The target was L-rhamnose mutarotase from Chloroflexota.

Target sequence: MKRIGMTWRVDPAHWQAYKDIHLNPWPELLEAIRAVGIHNYSIFAFPDAPNGGRTRVFAYMEYEGDDILEAFAQLAQTEVKKKWDTEVTTWVLPEAFDGSGVQFLPLEQIFFCP

Starting antibody Fv, with VH and VL each numbered sequentially: VH: EVQLVESGGGVVQPGRSLRLSCAASGFPFEFYFLHWVRQAPGKGPEWVAVIRGASGKTHSADSVKGRFTISRDNSFNTLYLQMNSLGPEDTAVYYCARQYVPMFNPTDEGPIDFWGQGTLVTVSS VL: QSVLTQPPSVSGAPGQRVTISCTGSSSNIGAGSDVHWYQQLPGRAPKLLIFDDNKRASGVPDRFSGSKSGTSASLAITGLQTEDEAYYYCQSYDKSTKEYVFGGGTKVTVL

Predicted structure:
Amino acid sequence: MKRIGMTWRVDPAHWQAYKDIHLNPWPELLEAIRAVGIHNYSIFAFPDAPNGGRTRVFAYMEYEGDDILEAFAQLAQTEVKKKWDTEVTTWVLPEAFDGSGVQFLPLEQIFFCP
Amino acid sequence: EVQLVESGGGVVQPGRSLRLSCAASGFPFEFYFLHWVRQAPGKGPEWVAVIRGASGKTHSADSVKGRFTISRDNSFNTLYLQMNSLGPEDTAVYYCARQYVPMFNPTDEGPIDFWGQGTLVTVSS
Amino acid sequence: QSVLTQPPSVSGAPGQRVTISCTGSSSNIGAGSDVHWYQQLPGRAPKLLIFDDNKRASGVPDRFSGSKSGTSASLAITGLQTEDEAYYYCQSYDKSTKEYVFGGGTKVTVL
Repeated sequence: MKRIGMTWRVDPAHWQAYKDIHLNPWPELLEAIRAVGIHNYSIFAFPDAPNGGRTRVFAYMEYEGDDILEAFAQLAQTEVKKKWDTEVTTWVLPEAFDGSGVQFLPLEQIFFCP
Repeated sequence: EVQLVESGGGVVQPGRSLRLSCAASGFPFEFYFLHWVRQAPGKGPEWVAVIRGASGKTHSADSVKGRFTISRDNSFNTLYLQMNSLGPEDTAVYYCARQYVPMFNPTDEGPIDFWGQGTLVTVSS
Repeated sequence: QSVLTQPPSVSGAPGQRVTISCTGSSSNIGAGSDVHWYQQLPGRAPKLLIFDDNKRASGVPDRFSGSKSGTSASLAITGLQTEDEAYYYCQSYDKSTKEYVFGGGTKVTVL
């Protein structure tokens, strides 16, 4: 069992659309996610700040296989995920947390209570 | 803080073997492809090999195929390079490097976003 | 022999613009593979400068910019400053060999 934490930033201009589509996700996408062995996948939003809100999210998921990147590679080949990526993924901003400027930042687990 | 710390370099005679290590810390190892990249004195970098997270899938440059093996120890977040049949052409600084992989659409084309400081391997008679 | 071709050196006075070319082939840059640029200061490891053709790594000044067209890529430095004196390397992915390919490097000299 792999426990995975991630964070990324969403373009404020698209935040409401981003939130709305995740609150009512496509059933076919959920099925495709489960089919590659990902479950308990949750995305949490940081509180908005006045006049320029933070549009950062934190995600948690669990994975039963050995190679999560292979699972996401398989998911990315599905037609539903391709449709998702043509719009929703384009709303994610570069991340500056570690100086790289890349979009999605995987996080180190520092605590676990089973 | 992200760290990649190489070790195991040194001076060896032609035909001998050497094993490099890279201790990784400060990031979730399985989300990144890891590389060995070498740089001969006065030259640009030359890619040596890649290993893809926990699956152990690897690929090596034709120049080292059959002689060098990239691997990892899952217990210690450590990357290795086993180098056999070394020749003078293998003299270089060897860098451990991580490649960003876009999680939701993984590709082989992401940037190397962090480099260690390198370990020097000198092959001389 | 580097797979990607860069000029060995370019130079400019402070405040000037310099460009560094990076020429690949139909199986790497010409196949649409992303191009990344690294800066290497003397005695130091390379550091990511530009990624995905034209995106700046965090903390990189906006006087650095990248572009890609056909089988070639270019790094531009405007408003050249003395701290920009370094080696610059391009890197891409070759889809036919499945290898990571680098340029031989360009030394930027600030006059």

Every structure and binding effect described here was computed rather than measured.

## Trial 1: VH Pro28Ala

VH Pro28, in CDR-H1, rested against target loop residues Pro106 and Leu107. Honestly, the Pro28Ala mutant looked like an improvement in predicted binding, and it became the running best. Alanine kept those neighbours and added target Glu108, although elsewhere the VH Phe104 backbone lost a hydrogen bond to target Lys81. A smaller, less constrained residue may have let CDR-H1 settle closer.

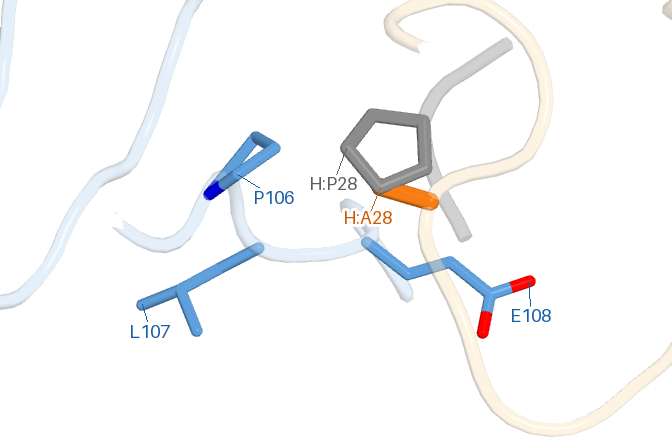
VH Pro28Ala, with the old side chain in gray, the new one in orange, and target Pro106, Leu107 and Glu108 in blue. In every panel, a dashed line is a polar contact in that particular model; a bond that most other predictions lack is treated as absent in the text.

## Trial 2: VH Met103Val

VH Met103 reached from CDR-H3 to target Met6 on a strand and Ile68, Leu69 and Phe72 on a helix. On a quick pass, Met103Val seemed to hurt predicted binding and was dropped. Valine gained target Pro106 but lost Ile68 and Leu69, probably because a short, branched side chain could not span this hydrophobic patch as flexible methionine did.

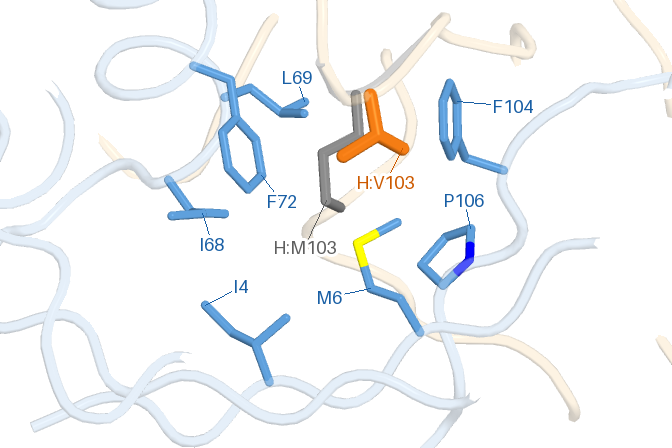
VH Met103Val among target Met6, Ile68, Leu69, Phe72 and Pro106.

## Trial 3: VH Tyr100Ala

VH Tyr100, in CDR-H3, lay against target Val102 and hydrogen-bonded to the backbone of target Phe104. Tyr100Ala left the Fv about as good a binder in the prediction, so the running best stood. Alanine lost the hydrogen bond and only grazed target Val102. Either tyrosine contributed little, or its loss was offset as VH Asp113 and the like-charged target Asp98 moved apart.

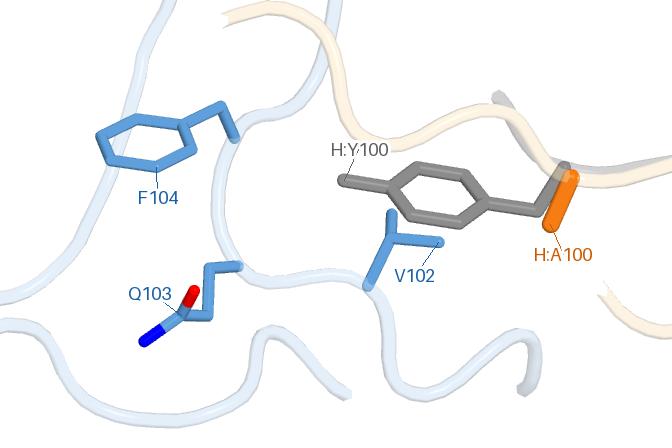
VH Tyr100Ala beside target Val102, Gln103 and Phe104.

## Trial 4: VH Arg98Asp

VH Arg98, at the base of CDR-H3, formed a salt bridge with target Asp98. The Arg98Asp mutant looked like a large step backward in predicted binding and was discarded. The Fv could no longer be placed reliably on the target, so there were no new contacts to read. Reversing the charge presumably turned attraction into repulsion.

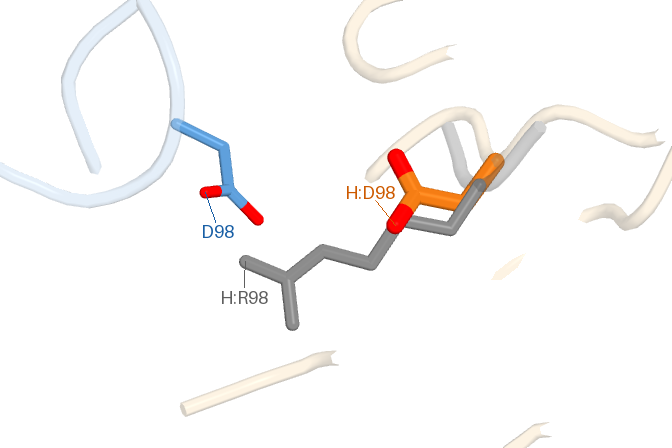
VH Arg98Asp with target Asp98.

## Trial 5: VH Pro102Asn

VH Pro102, in CDR-H3, had no consistent contact with the target. At a quick look, Pro102Asn seemed to help predicted binding, and it joined VH Pro28Ala in the running best. Asparagine came to lie against target Phe104. The gain may have come from how its flat amide fitted there, perhaps helped by a freer backbone.

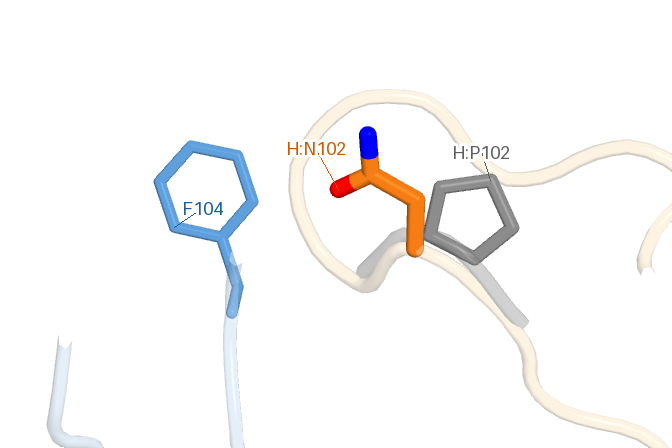
VH Pro102Asn beside target Phe104.

## Trial 6: VH Phe104Ile

VH Phe104, in CDR-H3, sat among target Met6, Trp8, Met61, Phe72 and Phe104. Phe104Ile left the Fv a weaker predicted binder, so phenylalanine stayed. Isoleucine fell short of target Trp8 and Met61, while neighbouring VH Met103 traded target Ile4 and Phe72 for Pro106. This pocket of rings and methionines apparently suited a large aromatic side chain.

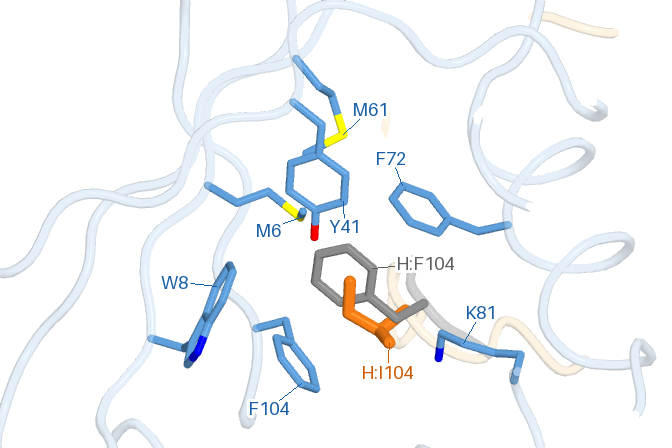
VH Phe104Ile among target Met6, Trp8, Met61, Phe72 and Phe104.

## Trial 7: VL Arg56Ala

VL Arg56, in CDR-L2, only brushed target Ser100. Honestly, the Arg56Ala mutant looked like a wash in the prediction, and it was not kept. Alanine made the same glancing contact, suggesting that this peripheral side chain mattered little. A salt bridge appeared between VH Lys57 and target Glu70, without evident benefit.

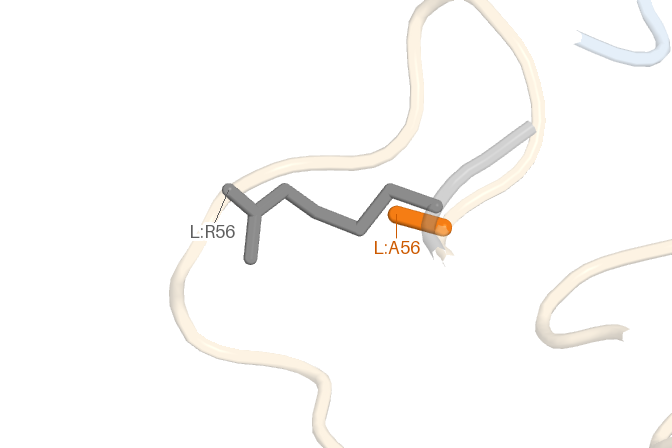
VL Arg56Ala, with no target residue near enough to be drawn.

## Trial 8: VH Ser55Asn

VH Ser55, in CDR-H2, was just within reach of target Asp67. On a quick pass, Ser55Asn seemed neutral for predicted binding, and serine stayed. Asparagine leaned on target Asp67 and hydrogen-bonded to it, but that bond may only have repaid the cost of stripping water from both partners.

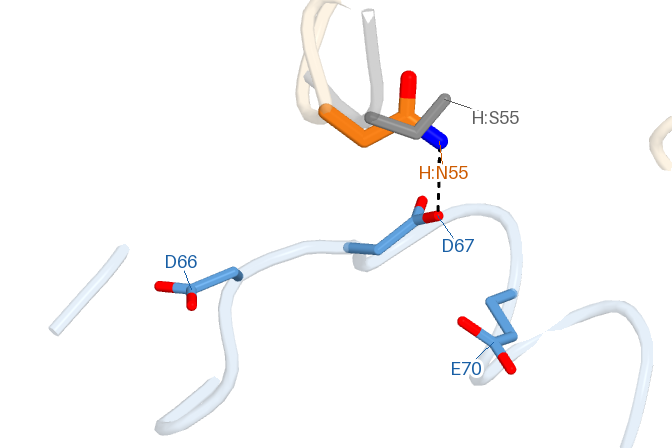
VH Ser55Asn near target Asp66, Asp67 and Glu70.

## Trial 9: VH Val101Phe

VH Val101, in CDR-H3, touched target Leu69. Val101Phe made the Fv a weaker binder in the model and was set aside. The ring found no partner beyond that leucine. Elsewhere VH Ala54 reached target Leu69 and VH Asn105 reached target Ala76, while VL Ser58 lost its backbone hydrogen bond to target Gly99. The extra bulk may have tilted the Fv.

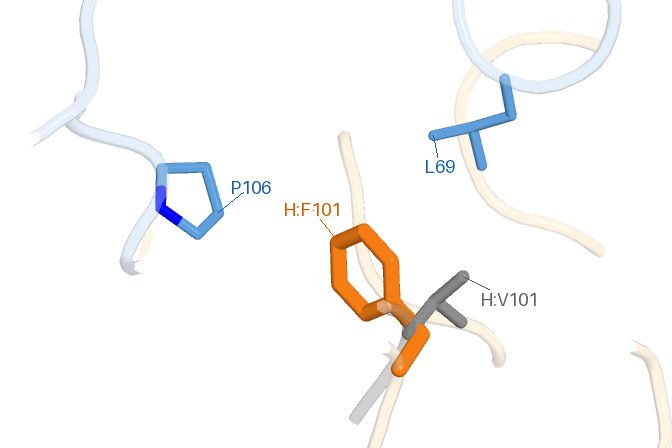
VH Val101Phe with target Leu69 and Pro106.

## Trial 10: VH Phe114Asn

VH Phe114, at the end of CDR-H3, had no lasting partner on the target. The Phe114Asn mutant looked like a wash for computed binding, leaving the running best unchanged. Asparagine merely skimmed target Asp98, probably too lightly to matter.

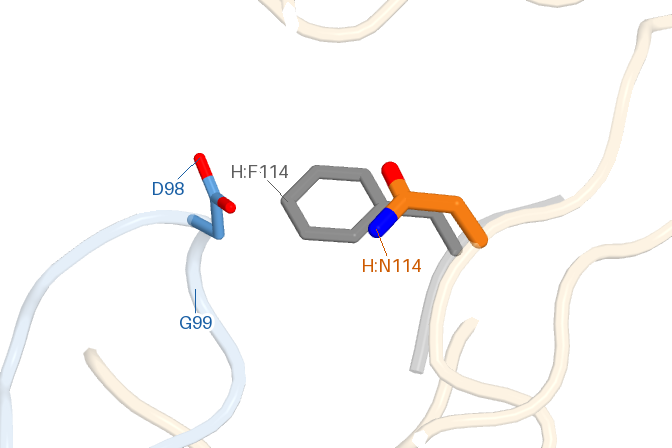
VH Phe114Asn near target Asp98 and Gly99.

## Trial 11: VH Phe104Arg

The VH Phe104 ring occupied the pocket lined by target Met6, Trp8, Met61, Phe72 and Phe104. At a glance, Phe104Arg seemed to hurt predicted binding, and it was dropped. Like isoleucine, arginine missed target Trp8 and Met61. It also brought a positive charge into greasy surroundings near target Lys81, which likely added desolvation and repulsion costs.

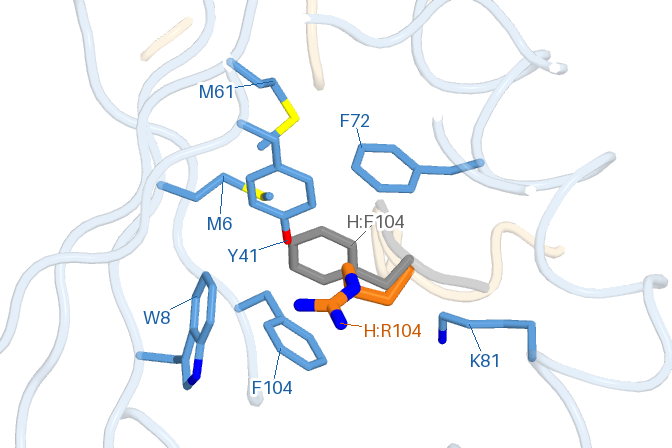
VH Phe104Arg among target Met6, Trp8, Met61, Phe72, Lys81 and Phe104.

## Trial 12: VH Pro106Gly

VH Pro106, in CDR-H3, nestled against the target helix at Leu69, Phe72 and Ala73. Pro106Gly left the Fv a far weaker predicted binder, so proline stayed. Glycine held no stable contact with the target. Removing the ring took away a compact nonpolar surface and probably loosened the loop too.

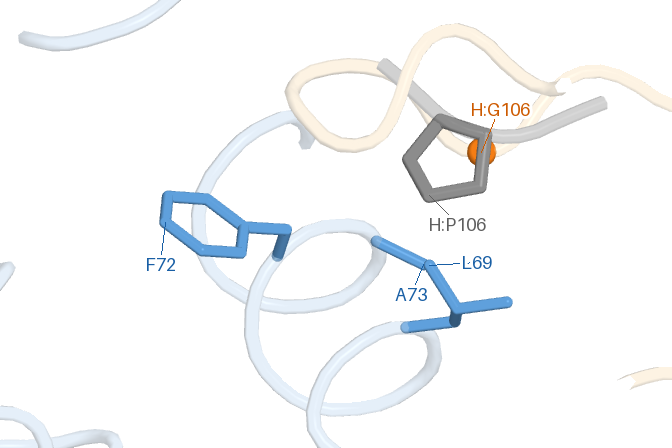
VH Pro106Gly facing target Leu69, Phe72 and Ala73.

## Trial 13: VH Tyr100Arg

VH Tyr100 now touched target Val102 and Phe104, still hydrogen-bonding to the latter's backbone. Frankly, the Tyr100Arg mutant looked like a step backward in the prediction and was not kept. Arginine stayed against target Val102 but bonded to the backbone of target Ser100, and both it and VH Asn102 lost target Phe104. Since alanine had been tolerated before VH Asn102 arrived, the cost likely came from the long, charged chain or the disturbed neighbour.

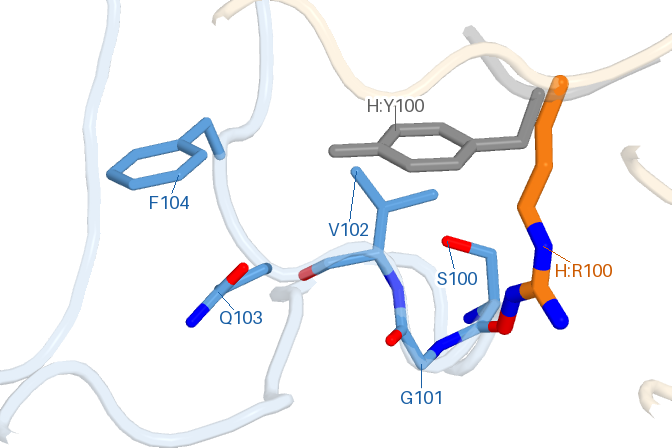
VH Tyr100Arg along target Ser100, Val102 and Phe104.

## Trial 14: VH Pro106Trp

The small ring of VH Pro106 met target Leu69, Phe72 and Ala73. On a quick pass, Pro106Trp seemed to hurt predicted binding badly and was discarded. Tryptophan retained only target Ala73, VH Phe104 lost target Met61, and new polar contacts elsewhere did not compensate. Together with glycine, this suggested that proline's particular shape and stiffness mattered.

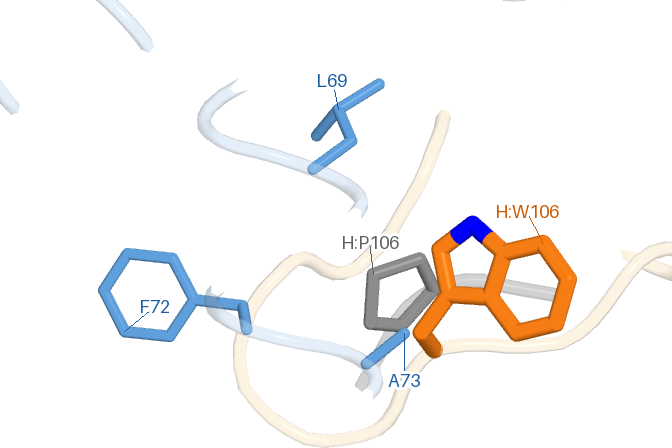
VH Pro106Trp facing target Leu69, Phe72 and Ala73.

## Trial 15: VH Tyr32Thr

VH Tyr32, in CDR-H1, lay against target Pro106. Tyr32Thr left the Fv a weaker binder in the model, and tyrosine stayed. Threonine made no dependable contact, VH Tyr100 lost its hydrogen bond to target Phe104, and VL Phe51 parted from target Gly101. Aromatic rings pair well with proline, and this one may also have steadied its surroundings.

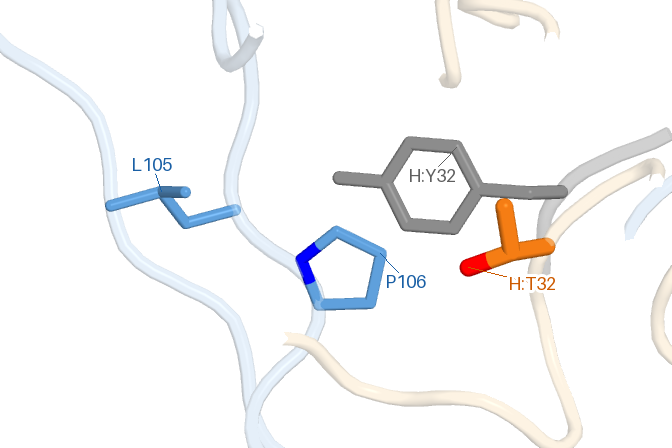
VH Tyr32Thr beside target Leu105 and Pro106.

## Trial 16: VH Asn102Val

VH Asn102 rested on target Phe104. The Asn102Val mutant looked like a step backward in computed binding, so asparagine remained. Valine touched the same ring, and the contacts offered no explanation. Possibly valine, like proline, disfavored a backbone shape that asparagine adopted easily.

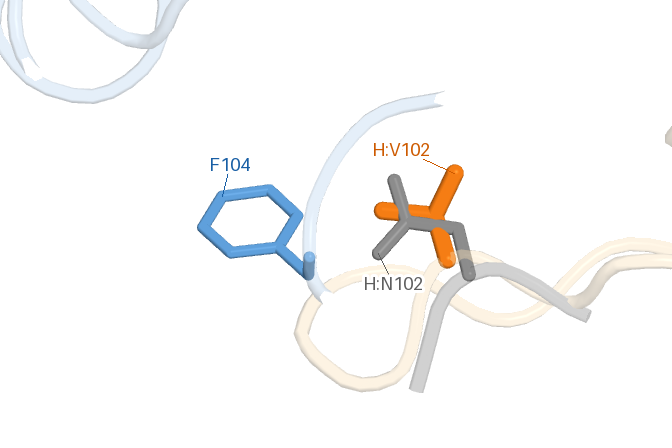
VH Asn102Val beside target Phe104.

## Trial 17: VH Ala28Ile

VH Ala28 sat against target Pro106, Leu107 and Glu108. At a quick look, Ala28Ile seemed to hurt predicted binding and was dropped. Isoleucine kept those partners, but VH Tyr32 lost target Pro106, as though the larger side chain had propped CDR-H1 away from the target loop.

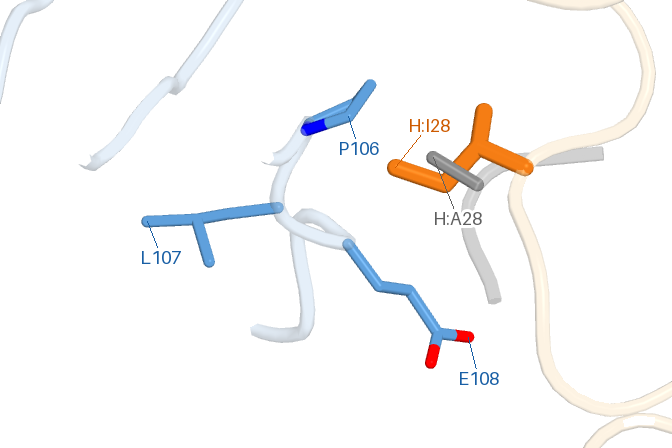
VH Ala28Ile with target Pro106, Leu107 and Glu108.

## The overall best

The best design carried VH Pro28Ala and VH Pro102Asn. It was predicted to bind far better than the starting Fv, with moderate confidence in the modelled interface.

Final sequence: VH: EVQLVESGGGVVQPGRSLRLSCAASGFAFEFYFLHWVRQAPGKGPEWVAVIRGASGKTHSADSVKGRFTISRDNSFNTLYLQMNSLGPEDTAVYYCARQYVNMFNPTDEGPIDFWGQGTLVTVSS VL: QSVLTQPPSVSGAPGQRVTISCTGSSSNIGAGSDVHWYQQLPGRAPKLLIFDDNKRASGVPDRFSGSKSGTSASLAITGLQTEDEAYYYCQSYDKSTKEYVFGGGTKVTVL

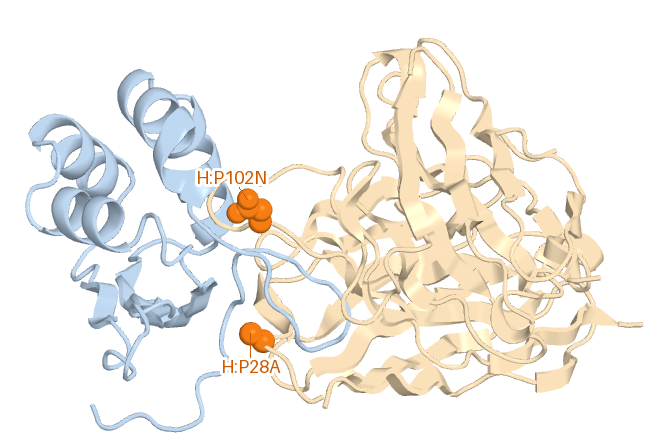
The final complex, with the target pale blue, the Fv pale orange, and VH Ala28 and Asn102 as orange spheres.

## What this target wanted

The predictions favored a hydrophobic CDR-H3 fitted against the target's strands and helix. That meant an aromatic VH Phe104 reaching target Trp8 and Met61, a long, flexible VH Met103 beside it, and a rigid VH Pro106 against target Leu69, Phe72 and Ala73. Around this core, they favored positive VH Arg98 opposite target Asp98, aromatic VH Tyr32 on target Pro106, a small alanine at VH 28, and asparagine over proline or valine at VH 102.

The changes most worth avoiding, by predicted cost, were reversing the charge at VH 98 and replacing VH Pro106. Arginine at VH 100 or 104, extra bulk at VH 28 or 101, and shorter branched residues at VH 32, 103 or 104 were also disfavored. The edits at VH 55, VH 114 and VL 56 made little computed difference, even when one added a hydrogen bond.